# Mutating an antibody Fv against a bacterial DUF1653 domain-containing protein

Target sequence: MEWISFFGPRRPINGQKVYYFGEAIGVWRGRYEIHHEDLVCEHILICEENPGIVDRMDAPWWQPYEGQPKPQRPETDYPKDYPNS

Starting heavy and light chains: VH: EVQLVESGGGLVQPGGSLRLSCAASGFNIRYASMHWVRKAPGKGLEWVARIKVFEEVPRYADSVKGRFTISADTSKNTAYLQMNSLRAEDTAVYYCSRNLPGKGKPLDYWGQGTLVTVSS VL: DIQMTQSPSSLSASVGDRVTITCRASQDIYNNLAWYQEKPGKAPKLLIYSASNLQSGVPSRFSGSRSGTDFTLTISSLQPEDFATYYCQQYYSIRYTFGQGTKVEIK

Backbone model:
């Protein structure tokens, strides 16, 4: 399954289970949520295993979780221009 | 080579306004989080604001919320800090900084700063 | 906000000394801690991120460690260019906070 950039046009739907990845934090499984606060709309990731708020700055890559085992990390240069068009 | 160049500082009376600019080169701010941090005379570093540029989502320190507005213009690769209702305690050197996606969230590069003096 | 309590506020040391600076978080921040060096008239410079990771281009005499909410910056053998003010900073929460700073001066 292909890794999708959080900086491209495609994103998870609210409440979707995903794998997400950042170089500093590694690959994790969690839930994508859209939170509205102070007239801003924030897209966050809630890890199943660890507390704390994660966002696309922590984890710029994602893929749908559909029951598959943990995927390997992306190998390409990051974080240049990575829109999924 | 990464560069961040702040400008727009100066002397202003209390209640006045200034707009700071942070011109970036060597990376695309679209994918960055841009930050302002200040250092008042005789004091330490104080985080002021950041904007997640792609999402256009700002966050502010309580001390400036409602008075300062952070923004970015990706076509100019420049971040801004609009400072209104300035007070004496806003006197500081203002630094621009950044973090990039996937690297954790430390401020890995800083500009040289621009001085803002708020005095009668 | 998460408070970062840094100690000491200042210290005097000689070239070659081992210097230790500590920082305590008011709550768990895990590894979300950075150390910065600030010299007069210059921008702060990132030294350590993720509590213990050395930033590229930073001399190996700098190191960081974590025990719970207590964080330590160590300079193993102080050099003349290391006389500066050092700050810890948490980036666990949306709103970043810094320690008060530690000024390292010539004895």
């Amino acid at each position: 399954m292909e890794w999708i950039s959080f900086f491209g046009p495609r994103r998870p739907i609210n409440g979707q289970k995903v794998y997400y990845f950042g170089e500093a934090i590694g690959v994790w499984r969690g839930r994508y949520e859209i939170h509205h606060e102070d007239l801003v709309c924030e897209h966050i990731l809630i890890c199943e295993e660890n507390p704390g708020i994660v966002d696309r700055m922590d984890a710029p890559w994602w893929q749908p979780y559909e029951g598959q085992p943990k995927p390997q990390r992306p190998e390409t240069d990051y974080p240049k221009d990575y829109p999924n068009s | 080579e990464v560069q961040l160049v702040e400008s727009g500082g100066g002397l202003v009376q209390p209640g006045g306004s200034l707009r700071l600019s942070c011109a970036a080169s060597g990376f695309n701010i679209r994918y960055a989080s841009m930050h302002w941090v200040r250092k008042a005379p005789g004091k330490g570093l104080e985080w002021v604001a950041r904007i997640k540029v792609f999402e256009e989502v700002p966050r502010y320190a309580d001390s400036v919320k409602g008075r300062f507005t952070i923004s970015a213009d990706t076509s100019k690769n420049t971040a801004y800090l609009q400072m209104n209702s300035l007070r004496a305690e806003d006197t500081a050197v203002y630094y621009c900084s950044r973090n990039l996606p996937g690297k954790g969230k430390p401020l890995d590069y800083w500009g040289q700063g621009t001085l803002v003096t708020v005095s009668s | 906000d998460i408070q970062m309590t840094q100690s000491p506020s200042s210290l005097s040391a000689s070239v070659g000394d081992r210097v230790t600076i500590t920082c305590r978080a008011s709550q768990d921040i895990y590894n979300n801690l950075a150390w910065y060096q600030e010299k007069p008239g210059k921008a702060p410079k990132l030294l350590i991120y993720s509590a213990s990771n050395l930033q590229s281009g930073v001399p190996s005499r700098f190191s960081g460690s974590r025990s719970g909410t207590d964080f330590t910056l160590t300079i193993s053998s102080l050099q003349p260019e290391d006389f500066a003010t050092y700050y810890c900073q948490q980036y666990y929460s949306i709103r970043y906070t810094f320690g008060q700073g530690t000024k390292v001066e010539i004895k």

The starting design covers a site where the target's hydrophobic F7, M57 and P60 lie alongside charged E23, E42, D55, R56 and D58. Numbering runs sequentially along each chain. All structures and binding effects here are computed, and none has been tested experimentally.

## Heavy K52->N, G102->F and K103->A

Heavy K52 forms salt bridges with target E42 and D55, G102 makes backbone hydrogen bonds with target E23, A24 and M57, and K103 pairs with E23. Does replacing all three strengthen or weaken the complex?

Result: It weakens the predicted complex greatly, leaving no reliable pose. Lost charges or crowding at the glycine could be responsible.

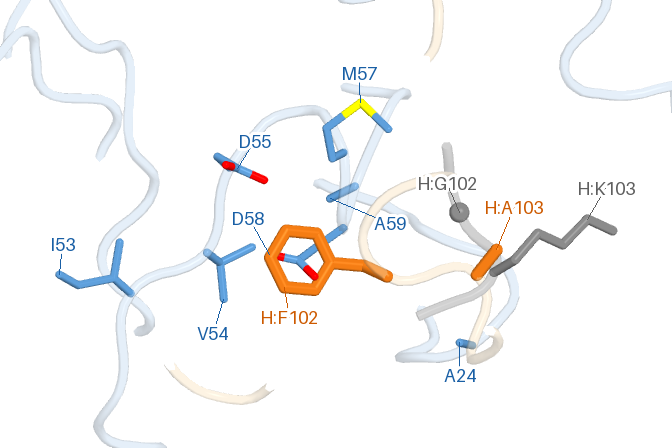
Heavy G102->F and K103->A overlaid on the earlier pose near target A24, D55 and M57, with old side chains gray, new ones orange and target residues blue. Dashes in these pictures mark polar contacts in a single prediction; some don't hold up in repeat predictions, and the text doesn't count them.

## Heavy E55->W

Heavy E55, in CDR-H2, forms a salt bridge with target R56. What is your call on tryptophan: keep, cut or indifferent?

Result: Cut; predicted binding worsens. The tryptophan meets target R11, H43 and M57, but the pose shifts and heavy K52 loses its bridge to target D55. The new packing apparently cannot repay the lost charge pairs.

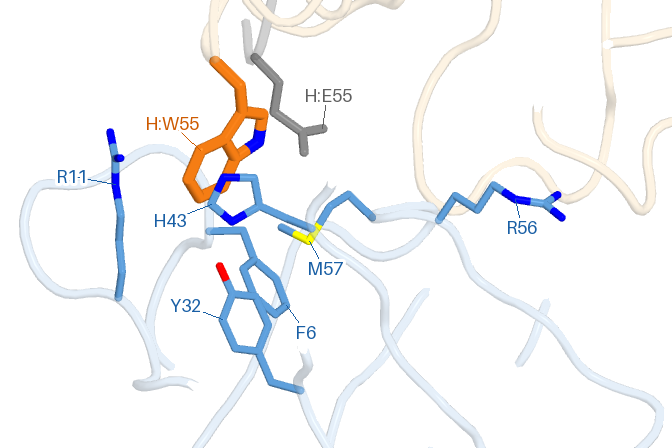
Heavy E55->W with target R11, H43, R56 and M57.

## Heavy A32->S, S33->H and L100->M

Heavy S33 rests against target M57, which A32 and L100 only graze. Is this mutant enhancing, neutral or detrimental?

Result: Detrimental to predicted affinity. All three keep similar contacts, but heavy R50 loses its bridge to target E42, and heavy K52 leaves M57. Added bulk may disturb these neighbors.

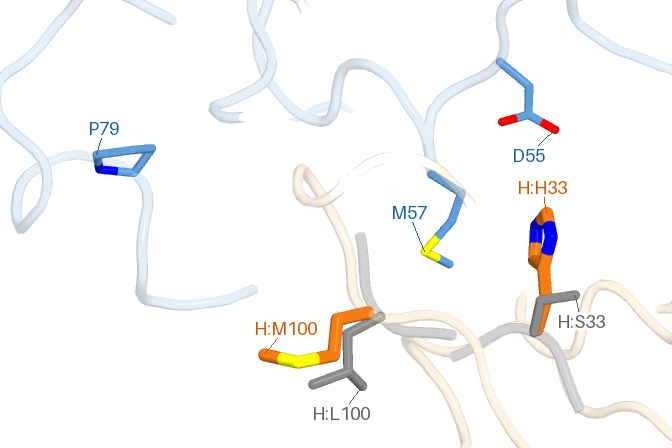
Heavy S33->H and L100->M with target D55, M57 and P79.

## Heavy E55->W and K105->P, light N32->K

Heavy E55 pairs with target R56, and heavy K105 with target D55 and D58; light N32 has no stable contact. These mutations would impair recognition. True?

Result: Not true; predicted recognition improves, and this becomes the best design so far. Heavy W55 now lies against target F6, F7, R56 and M57 and hydrogen-bonds to the F6 backbone. Heavy P105 makes no lasting contact, while light K32 takes over the bridge to target D58. Since tryptophan alone fared worse, its fit seems to depend on one or both companions.

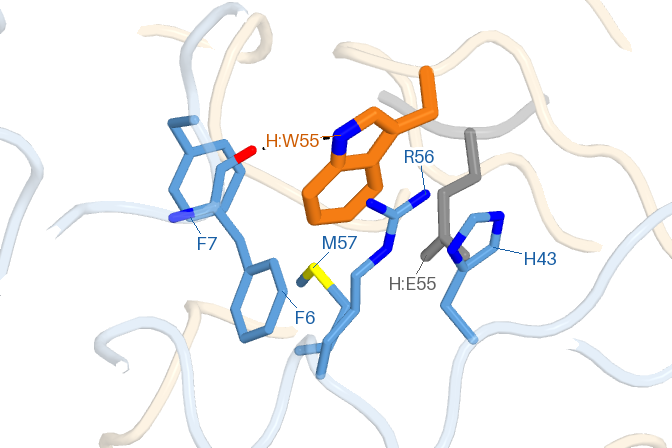
Heavy E55->W with target F6, F7, R56 and M57.

## Heavy S33->T

Heavy S33 now only brushes target M57. Would threonine hold the target more firmly?

Result: No, about as firmly in the prediction, so serine stays. Threonine also just brushes M57, and heavy W55 loses its hydrogen bond to target F6. The extra methyl group seems to add little.

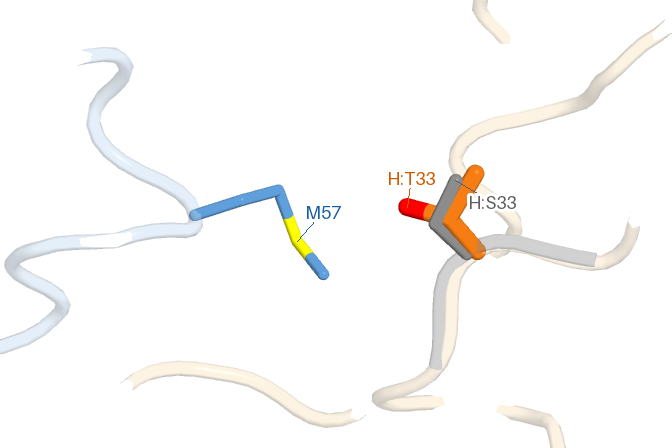
Heavy S33->T beside target M57.

## Heavy P106->Y

Heavy P106, in CDR-H3, has no consistent contact with the target. Could tyrosine weaken the interaction?

Result: Unlikely; it is predicted to strengthen it and is carried forward. Tyrosine makes no stable contact either. Elsewhere, heavy N28 gains contacts with target P83 and N84, and heavy R59 bridges to target D38, while light K32 loses its bridge to D58. The benefit is presumably indirect, perhaps through loop shape.

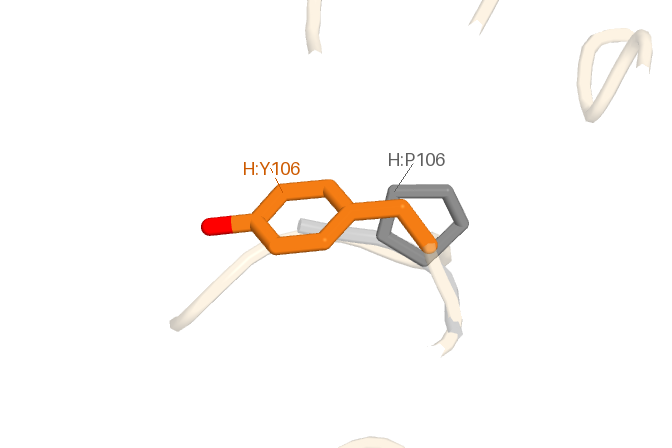
Heavy P106->Y, with no target residue near enough to draw.

## Heavy P101->Y, light I94->L

Heavy P101 nestles among target F7, M57, P60 and Y82, while light I94 skims target E37 and E42. Does this pair strengthen or weaken the complex?

Result: It weakens the modelled complex severely, and no dependable pose emerges. Tyrosine may be too large for the proline's niche, though neither mutation is tested alone.

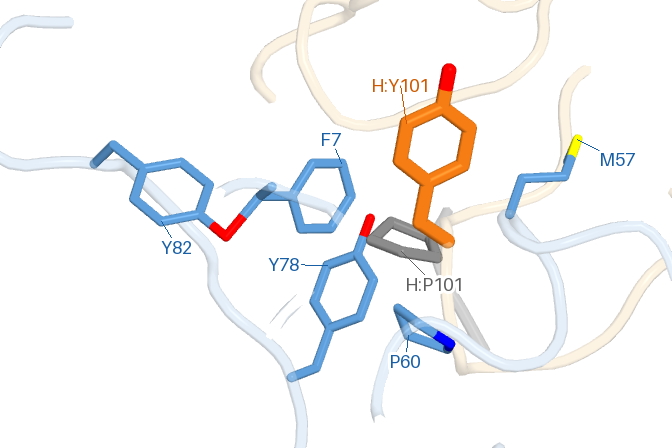
Heavy P101->Y with target F7, M57, P60, Y78 and Y82.

## Heavy Y31->W, F54->V and G102->K

Heavy Y31 contacts target F7, Y82 and P83, F54 touches target F7, and G102 bonds to the backbone of target E23, A24 and M57. Keep, cut or indifferent?

Result: Cut; predicted binding is far worse. In a shifted pose, heavy W31 adds target P79 and D81, V54 moves to M57, and K102 reaches E23, Y78 and Y82. The glycine's original backbone bonds disappear, as does the bridge from heavy K52 to target E42. New contacts seem a poor substitute for these anchors.

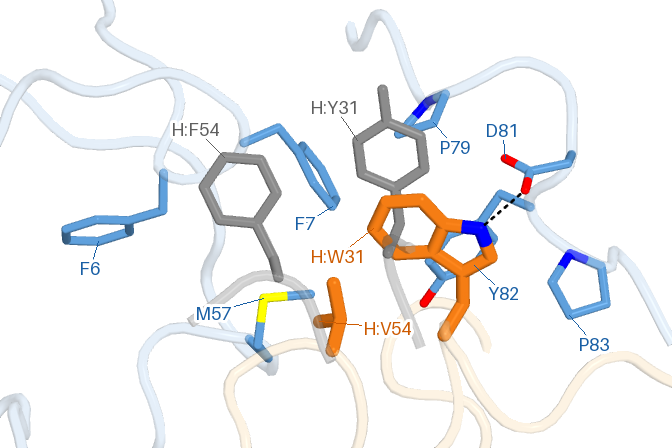
Heavy Y31->W and F54->V with target F7, M57, D81, Y82 and P83.

## Heavy L100->Y

Heavy L100 leans on target Y78. Is tyrosine enhancing, neutral or detrimental?

Result: Detrimental, by prediction. It trades that packing for a hydrogen bond to the target P79 backbone. Heavy N28 loses target P83 and N84, and heavy Y31 loses Y82, suggesting that the larger ring displaces the target's tail.

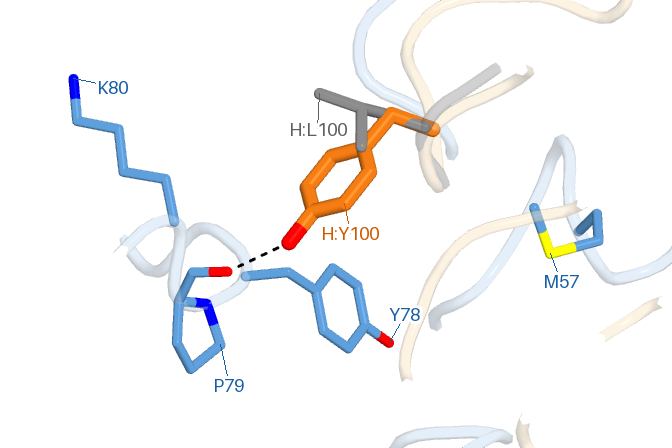
Heavy L100->Y with target M57, Y78, P79 and K80.

## Heavy G26->Y and R59->T

Heavy G26 grazes target N84, and R59 forms salt bridges with target E37, D38 and E42. Replacing both would impair recognition. True?

Result: True; predicted recognition is badly impaired, with no trustworthy pose. Threonine lacks the charge and reach to serve that acidic cluster, a plausible cause, although losing the glycine may also matter.

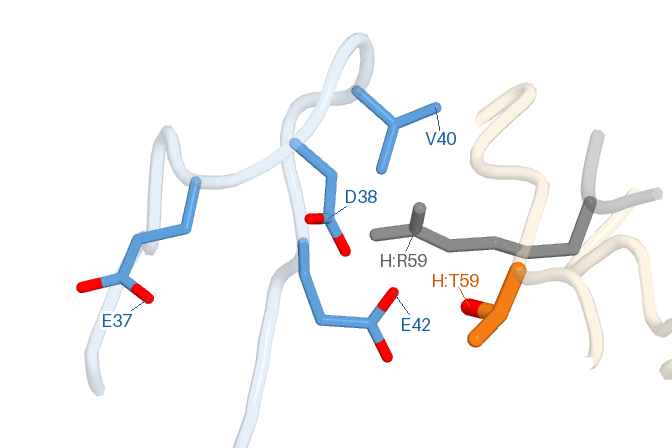
Heavy R59->T with target E37, D38, V40 and E42.

## Heavy P58->A and K103->R

Heavy P58 makes marginal contact with target V40, and K103 pairs with target E23. Would this mutant hold on more firmly?

Result: Yes, it is predicted to, and it becomes the best design so far. Heavy A58 remains marginal, while R103 gives up the salt bridge and lies against target Y78. Arginine's flat, charged end suits aromatic rings, but removing the proline could contribute too.

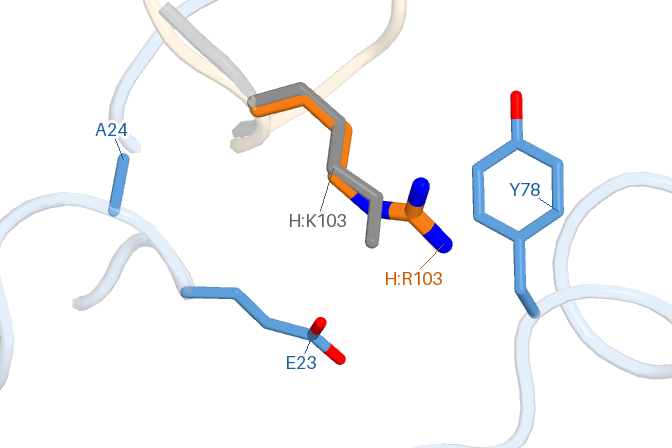
Heavy K103->R with target E23, A24 and Y78.

## Heavy Y31->N and R50->K, light Y30->F

Heavy Y31 sits against target F7, Y82 and P83, heavy R50 pairs with target E42, and light Y30 covers target P51. Could these mutations weaken the interaction?

Result: Yes, they are predicted to weaken it greatly, and no credible pose is found. Losing the ring at heavy 31 is the biggest chemical change, but the subtler swaps may share the blame.

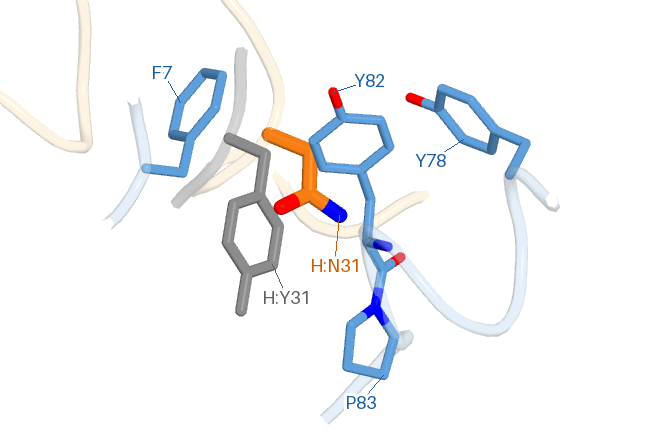
Heavy Y31->N overlaid on the earlier pose with target F7, Y82 and P83.

## Heavy W55->F

Heavy W55 spans target F6, F7, R56 and M57. Does phenylalanine strengthen or weaken the complex?

Result: It weakens the computed complex sharply. Only the F7 contact survives at this position, and heavy P101 loses target M57 and Y78. The smaller ring probably cannot cover the patch.

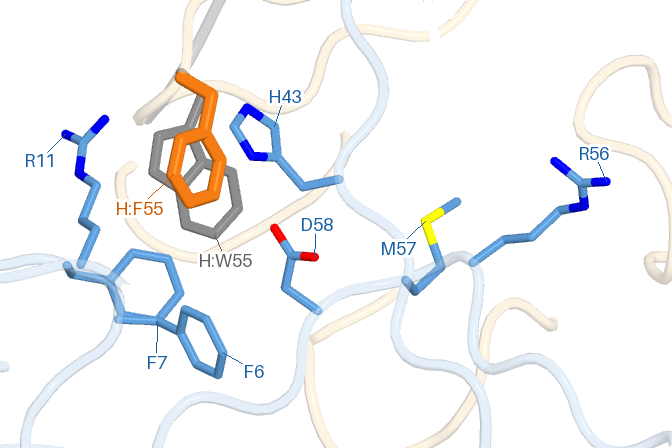
Heavy W55->F with target F6, F7, R56 and M57.

## Heavy P105->Y

Heavy P105 now rests on target D58. Tyrosine here: keep, cut or indifferent?

Result: Cut; predicted binding falls steeply. Tyrosine contacts target R56, M57 and D58 and hydrogen-bonds to their stretch of backbone, but the pose moves and heavy N28 loses target P83 and N84. The ring may wedge the binder out of position.

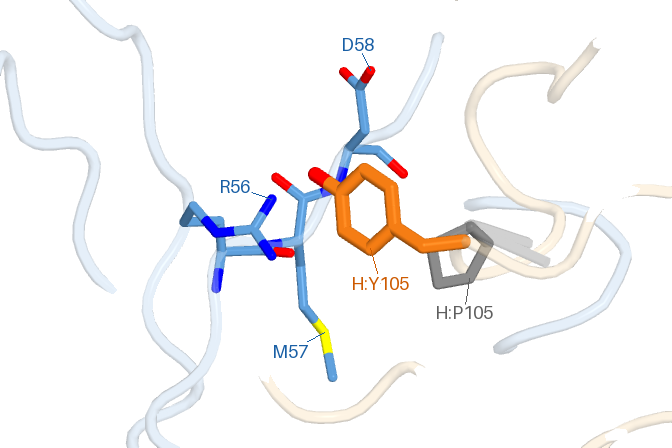
Heavy P105->Y with target R56, M57 and D58.

## Heavy Y31->H, light Y30->W and Y92->L

Heavy Y31 touches target F7, Y82 and P83, light Y30 meets target P51, and light Y92 has no regular partner. Is this mutant enhancing, neutral or detrimental?

Result: Strongly detrimental to modelled affinity. The pose shifts: heavy H31 keeps only F7, light W30 moves to target G52, and light L92 grazes target R56. Heavy N28 again lets go of the target's tail. Losing that end of the site may explain the drop, though no single mutation is isolated.

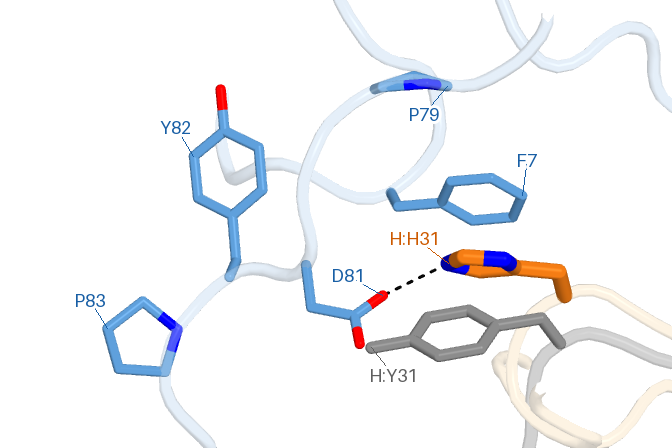
Heavy Y31->H with target F7, Y82 and P83.

## The overall best design

The best design carries heavy E55->W, P58->A, K103->R, K105->P and P106->Y, plus light N32->K. It has a confidently modelled interface and is predicted to bind far better than the start.

Final sequences: VH: EVQLVESGGGLVQPGGSLRLSCAASGFNIRYASMHWVRKAPGKGLEWVARIKVFWEVARYADSVKGRFTISADTSKNTAYLQMNSLRAEDTAVYYCSRNLPGRGPYLDYWGQGTLVTVSS VL: DIQMTQSPSSLSASVGDRVTITCRASQDIYNKLAWYQEKPGKAPKLLIYSASNLQSGVPSRFSGSRSGTDFTLTISSLQPEDFATYYCQQYYSIRYTFGQGTKVEIK

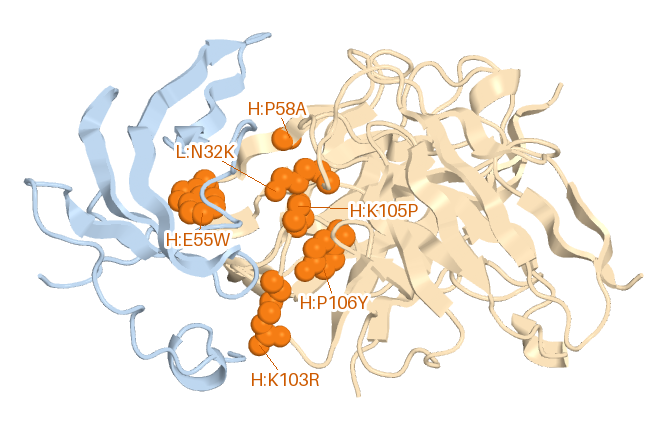
The final complex, with the target pale blue, the binder pale orange and side chains that differ from the start as orange spheres.

## What this target wants

The predictions favor a hydrophobic center around target F7 and M57. Heavy 55 does best as tryptophan, given the accompanying changes at heavy 105 and light 32. Compact heavy P101 fits among target F7, M57, P60, Y78 and Y82, while G102 pairs backbone to backbone.

Around this center, they favor positive side chains at heavy 50, 52 and 59 facing target E37, D38, E42 and D55, with heavy K65 and light R95 also reaching D38. Heavy N28, Y31, L100 and R103 hold the target's tail from Y78 to N84, and heavy Y106 appears to help indirectly.

They disfavor a smaller ring at heavy 55 and tyrosine at heavy 100 or 105. Mutants replacing heavy Y31, R50, K52, R59, P101 or G102 all fare much worse, though always with other mutations present. Avoid trading the established pose for new local contacts: every mutant that shifts it is predicted to bind less well.